Fitting a minibinder to an anti-sigma factor antagonist

The binder covered a mostly helical surface on an anti-sigma factor antagonist from a Chloroflexota bacterium. Leucine, valine and methionine formed a hydrophobic patch there, bordered by serines, aromatic rings and charged side chains. The 67-residue binder met it with two helices and the loop between them.

Target sequence: MHPLLDSKFIGRNTMVNITSDMQGNVAVIGVNGRIDGSSAPQLDDALQAAINGKHFKIVADLSGTEFMSSAGMRALLKARLAVQDKHGELRLAAPSDYLMDSLKLVGLDKLFHIFPSRGAALYDF

Starting binder: SSSSDSDETEEERRARQERMGRRILRMLDILSVIQNRLVRENPEGNSVESRQALFKEAHGRAAALMQ

In silico complex, binder last:
Amino acid sequence: MHPLLDSKFIGRNTMVNITSDMQGNVAVIGVNGRIDGSSAPQLDDALQAAINGKHFKIVADLSGTEFMSSAGMRALLKARLAVQDKHGELRLAAPSDYLMDSLKLVGLDKLFHIFPSRGAALYDF
Amino acid sequence: SSSSDSDETEEERRARQERMGRRILRMLDILSVIQNRLVRENPEGNSVESRQALFKEAHGRAAALMQ
């Protein structure tokens, strides 16, 4: 009886790693790996946890993001809208050129301040 | 341009951005449905380049439906 072994073996990948940390009063969410339909809920959960913890200044550090699907972008936009109601902001840091192109394609570059580095995104925040 | 940024109130800017955000959110919902179908129909294309190409195709179809 081995069907679970195949999913367990493949599921033991390092496709996604979401980290959370505080820098002063700013929540920094590190987004690492591939954000697709199966992993976007982890990003959504991390952003929601920061908001539920009353941290309305958030940096999504995308320096380790290899790929992001529409589901991941949806999670970012939902969080951005939620913190706006609380006079906060979700800033994006260090997207790859390919990710930046996708953000521009859907128009999210017009709704987010996007910074070249984590440090730039934290400056004067 | 000379039309600078001085005349829109902060409240008006927030309202405009909220409307834009809601429109994009609706488009992303449509895009996700199309993207999921395209991924299922192309199971061999799992590279970042292939997934980005499917994303771009799904976006084009979602944008057309939003018109």
């Amino acid at each position: 009886m081995h069907p679970l072994l195949d999913s367990k073996f493949i599921g033991r990948n390092t496709m996604v790693n979401i980290t959370s940390d505080m820098q002063g009063n700013v929540a920094v969410i590190g987004v690492n790996g591939r954000i697709d339909g199966s992993s976007a809920p982890q990003l959504d959960d991390a952003l929601q946890a920061a908001i539920n913890g009353k941290h309305f200044k958030i940096v999504a550090d995308l320096s380790g993001t290899e790929f992001m699907s529409s589901a991941g972008m949806r999670a970012l936009l939902k969080a951005r809208l939620a913190v706006q109601d609380k006079h906060g902001e979700l800033r994006l840091a260090a997207p790859s050129d390919y990710l930046m192109d996708s953000l521009k394609l859907v128009g999210l570059d017009k709704l987010f301040h996007i910074f070249p580095s984590r440090g730039a995104a934290l400056y004067d925040f | 341009s000379s039309s600078s940024d001085s005349d829109e109130t902060e409240e008006e800017r927030r309202a405009r951005q909220e409307r834009m955000g809601r429109r994009i959110l609706r488009m992303l919902d449509i895009l996700s449905v199309i993207q999921n179908r395209l991924v299922r129909e192309n199971p061999e294309g799992n590279s970042v380049e292939s997934r980005q190409a499917l994303f771009k195709e799904a976006h084009g179809r979602a944008a057309a439906l939003m018109q």

All structures and binding effects here were computed, not measured.

Trial 1 made Gln52→Ser in the binder's second helix. For this variant, predicted binding was about the same. Glutamine had rested against the target's Tyr98 and hydrogen-bonded to its backbone, while the shorter serine only grazed Tyr98 and Phe67. That bond seemed dispensable, but with no gain, the starting design stayed.

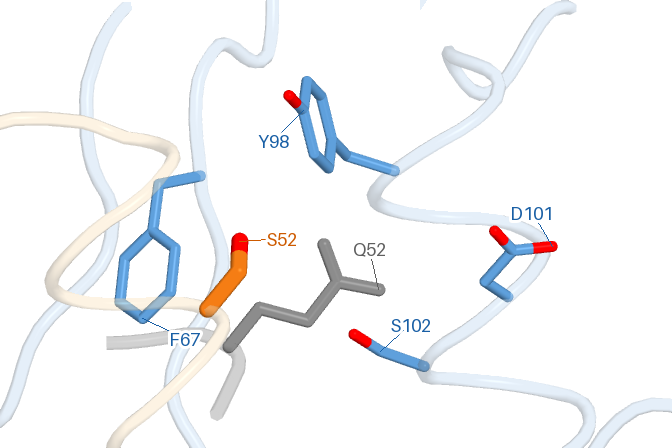
Gln52→Ser near target Phe67 and Tyr98, with the old side chain gray, the new one orange and target residues blue. Here and below, any dashes link polar atoms that lie close in one sampled model; only those that persist from model to model count as bonds in the text.

Trial 2 combined Ile24→Val and Leu28→Lys in the first helix. With both included, the binder was expected to fall far behind the best design so far. Ile24 had touched target Leu77, Gly107, Leu108 and Leu111, and Leu28 had met Ser70, Met73, Arg74 and Val106. The variant could not be placed reliably, so its contacts were unknown. Shrinking one hydrophobic side chain and charging another plausibly spoiled the fit.

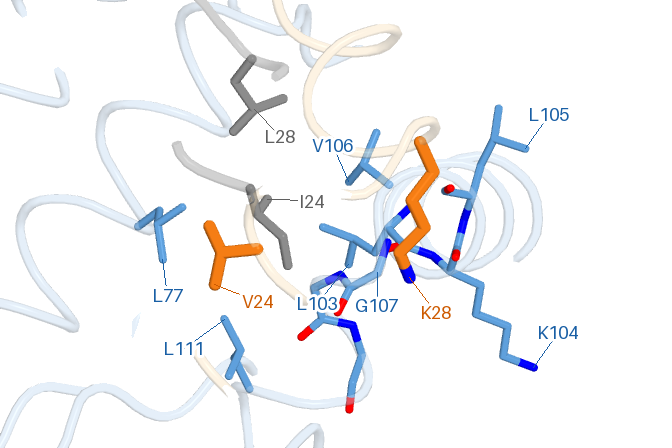
Ile24→Val and Leu28→Lys, overlaid on the earlier design's pose, near target Leu77, Val106 and Leu111.

Trial 3 paired Ile24→Glu with Ser32→Asp. This mutant's predicted binding was greatly diminished. Asp32 still hydrogen-bonded to target Ser70. Glu24 kept the target's Leu108 and Leu111 but lost Leu77 and Gly107, and binder Gln17 and Met20 came away from Leu111. A carboxylate among leucines was a likely cost, though neither substitution was tested alone.

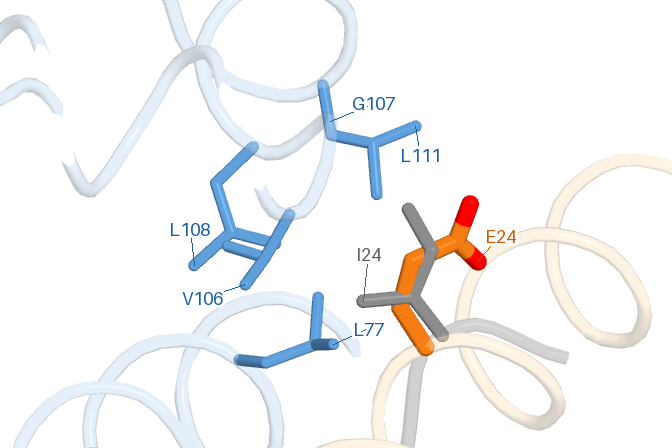
Ile24→Glu with target Leu77, Leu108 and Leu111.

Trial 4 made Ala63→Val in the second helix. The bottom line was little change in predicted binding. Neither side chain had a steady contact with the target, so the extra bulk presumably had nothing to grip.

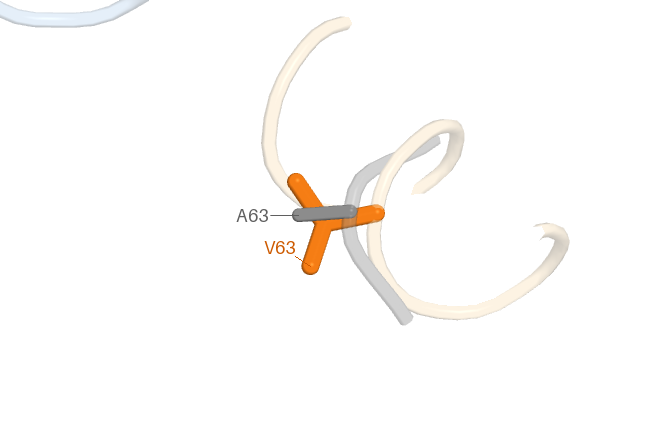
Ala63→Val, with no target residue close enough to draw.

Trial 5 brought Leu31→Gln and, in the loop, Asn46→Trp. With these, the modelled binder appeared to hold about as tightly. Gln31 kept leucine's contact with target Ser70 and added a hydrogen bond. Trp46 lay against target Arg34 and Phe67, giving up a backbone hydrogen bond to Arg34, and binder His59 lost its bond to the target's Leu105 backbone. Gains and losses may have cancelled.

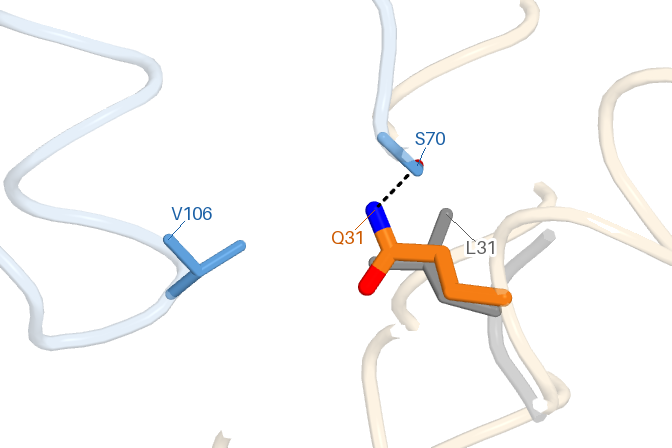
Leu31→Gln beside target Ser70 and Val106.

Trial 6 made Arg14→Gln in the first helix. For this variant, the computed interface was about as strong as before. Arginine had only brushed target Gln84 and His87, and glutamine brushed Gln84, consistent with a position on the fringe.

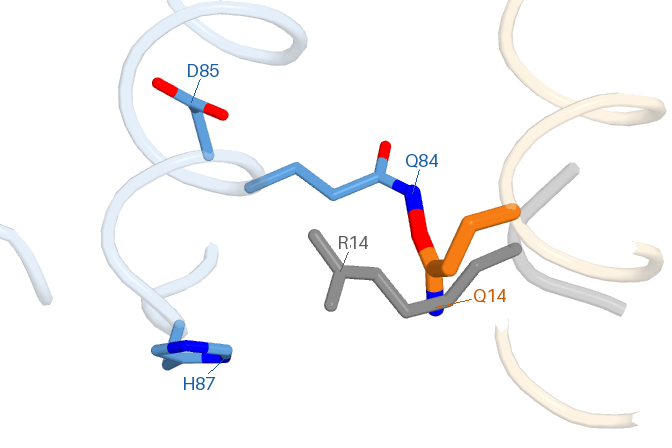
Arg14→Gln near target Gln84, Asp85 and His87.

Trial 7 combined Arg14→Ala and Leu31→Gln. Carrying both, the binder was predicted to outbind the starting design, and it became the best design so far. Ala14 hardly reached target Gln84, while Gln31 again hydrogen-bonded to target Ser70. Binder Ser32 settled against target Ser70 and Ala71, and binder Gln35 against target Ser69. An amide may suit these serines better than leucine does, but Gln31 had brought no gain alongside Trp46, so the credit stayed with the pair.

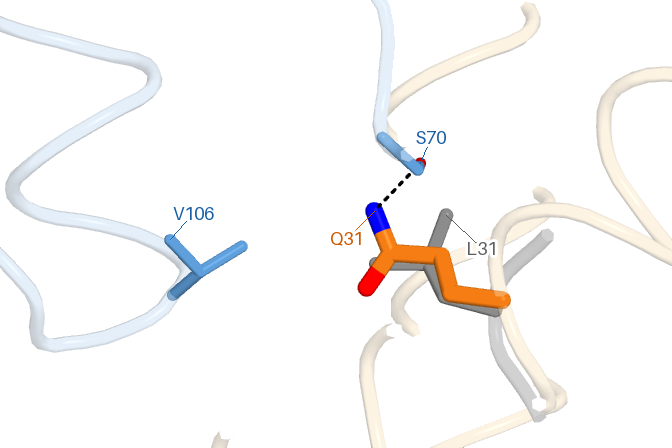
Leu31→Gln with target Ser70 and Val106.

Trial 8 made Gly21→Met in the first helix. The mutant's computed binding fell sharply. Glycine had scarcely met target Leu77, Leu81 and Leu111, whereas methionine pressed against them and Arg80. Elsewhere, binder Gln17 lost its packing against target Leu111, and binder Asp29 against target Arg74. Although methionine suits leucines chemically, its bulk probably disturbed a close fit.

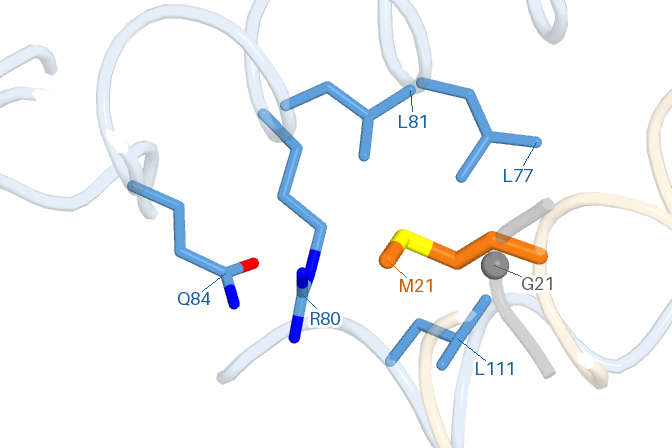
Gly21→Met among target Leu77, Arg80, Leu81 and Leu111.

Trial 9 made Gln35→Glu in the first helix. With it, the modelled binder appeared to hold more tightly, and Glu35 was carried forward with Ala14 and Gln31. Like glutamine, glutamate touched target Ser69 and hydrogen-bonded to the backbone and side chain of Ser70. A charged acceptor may make such bonds stronger. Binder Ser32 also gained a backbone hydrogen bond to Ser70, while binder Gln31 lost its bond there.

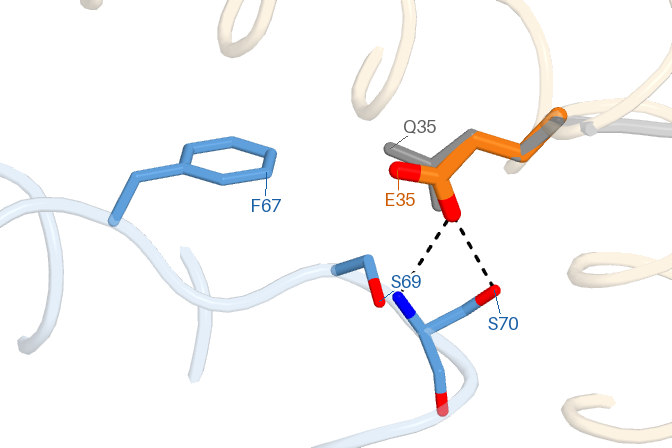
Gln35→Glu beside target Phe67, Ser69 and Ser70.

Trial 10 made Lys56→Arg in the second helix. The upshot was essentially unchanged predicted binding. Both long, positive side chains leaned on target Leu105, and either apparently served.

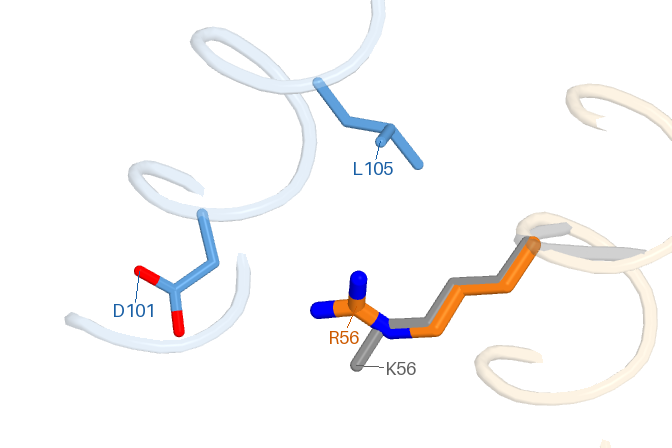
Lys56→Arg near target Asp101 and Leu105.

Trial 11 paired Ile24→Glu with His59→Leu. For this variant, the interface was predicted to be weaker. The binder shifted, and Glu24 left target Leu77 to lie against Val106, Gly107, Leu108 and Leu111. Leu59 still touched target Leu105 and Val106 but could not supply histidine's hydrogen bond to the Leu105 backbone. That loss, the charge in a hydrophobic patch, or both could have been responsible.

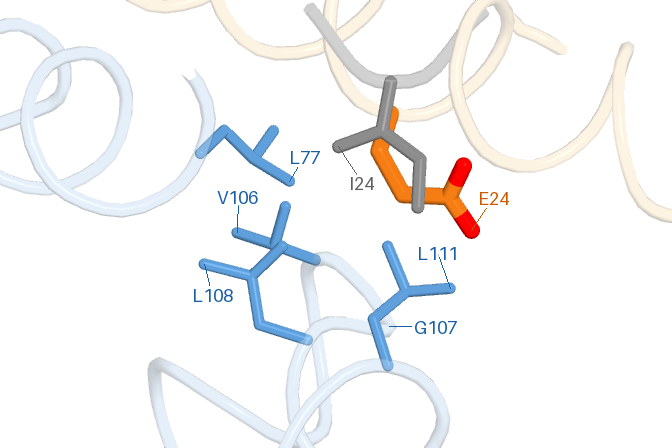
Ile24→Glu near target Leu77, Val106 and Leu108.

Trial 12 combined Gln31→Asp and Glu35→Arg. As long as both were present, the binder was expected to trail the best design so far by a wide margin. Asp31 stayed against target Ser70, but Arg35 only skimmed target Phe67 and Ser69, and glutamate's hydrogen bonds to Ser70 disappeared. Arginine's side chain cannot accept those bonds, making it the likelier cause, though the pair was not separated.

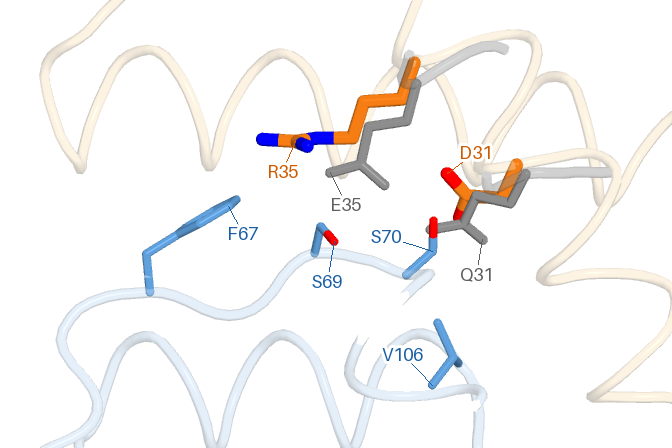
Glu35→Arg and Gln31→Asp around target Ser69 and Ser70.

Trial 13 made Ala14→Val and Gln52→Glu. Predicted binding was roughly preserved in this mutant. Val14, like alanine, just grazed target Gln84. Gln52 had by now been hydrogen-bonding to target Ser102, and Glu52 instead lay against Phe67 and Tyr98. Both positions again looked tolerant.

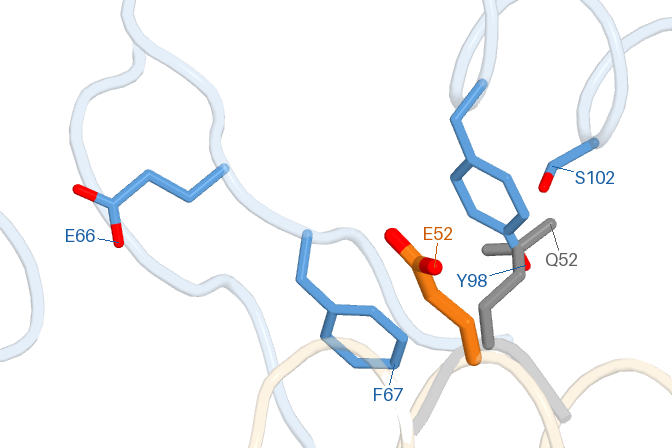
Gln52→Glu with target Phe67, Tyr98 and Ser102.

Trial 14 made Leu25→Ala in the first helix. The net result was about the same predicted binding. Alanine kept contact with target Arg74 but lost Leu77, while binder Ile24 picked up target Leu111, perhaps compensating.

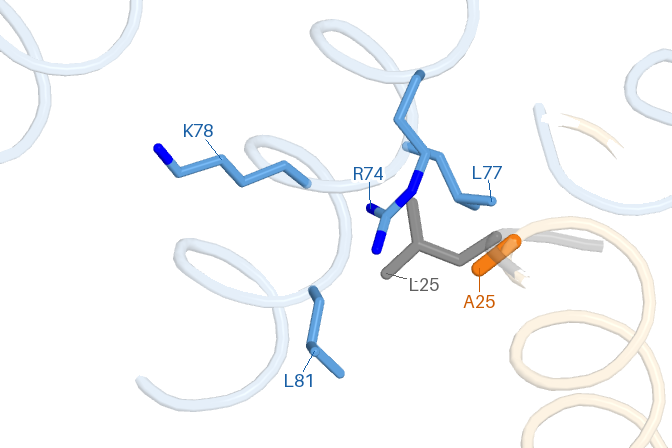
Leu25→Ala beside target Arg74 and Leu77.

Trial 15 made Glu49→Asn in the second helix. With it, the modelled binder seemed to hold about as tightly. Glutamate had only a glancing contact with target Tyr98 and asparagine had no steady one, so there was probably little to lose.

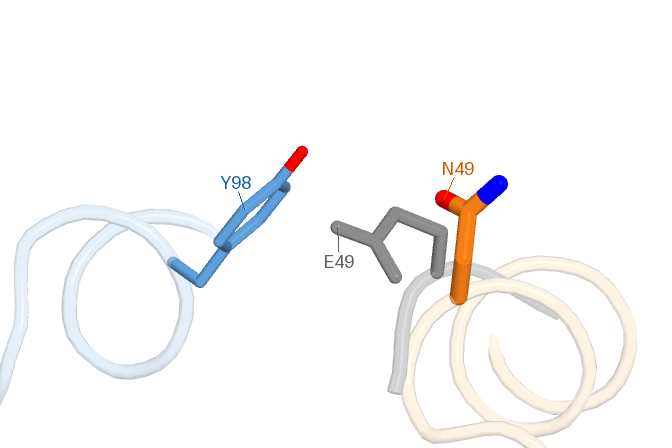
Glu49→Asn near target Tyr98.

Trial 16 combined Asn46→Phe and Arg51→Met. For this variant, predicted binding was far worse. The loop's backbone hydrogen bond to target Arg34 vanished, and both new side chains met target Ile10, with Met51 retaining arginine's contact with Phe67. The binder shifted, parting its Ile24 from target Leu77 and its Leu25 from target Arg74. The hydrophobic pair may have favored a poorer placement. Tryptophan had been tolerated at position 46, which hinted at a role for Arg51 without proving it.

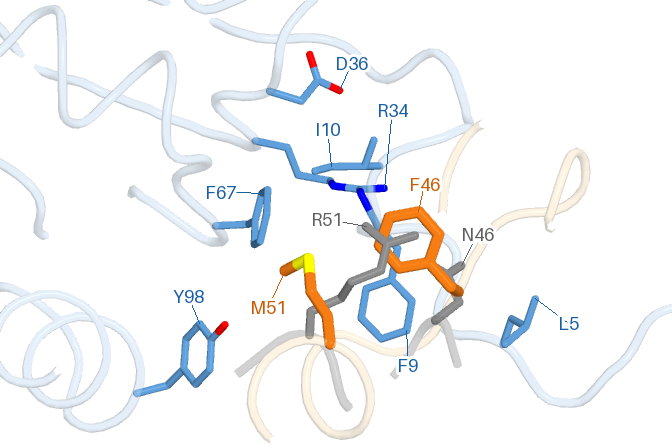
Arg51→Met and Asn46→Phe near target Ile10, Arg34 and Phe67.

The best design overall came from trial 9. It carried Arg14→Ala, Leu31→Gln and Gln35→Glu, and was predicted to bind better than the start, with a confidently modelled interface.

Final binder: SSSSDSDETEEERAARQERMGRRILRMLDIQSVIENRLVRENPEGNSVESRQALFKEAHGRAAALMQ

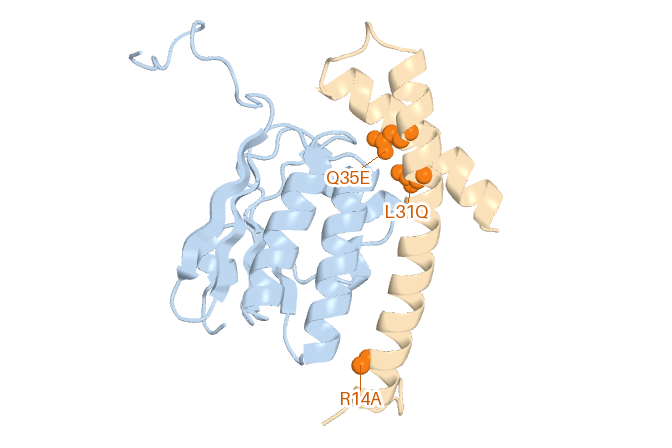
The final complex, with the target pale blue, the binder pale orange and side chains that differ from the start as orange spheres.

The predictions favored a hydrophobic center with a polar edge. Binder Ile24, Met27, Leu28 and Phe55 covered the patch around target Met73, Leu77 and Val106, although Met27 and Phe55 were never varied. Beside target Ser69 and Ser70, the favored binder side chains were hydrogen-bonding ones: most clearly glutamate at 35, and glutamine at 31 together with alanine at 14. The best design also kept Asn46 and His59 for hydrogen bonds, and Arg51 against target Phe67. Binder positions 25, 49, 52, 56 and 63 tolerated the substitutions tried.

The predictions argued against bulk at binder Gly21. On the weaker evidence of paired substitutions, they also argued against charge at 24 or 28, arginine at 35, and making both 46 and 51 hydrophobic.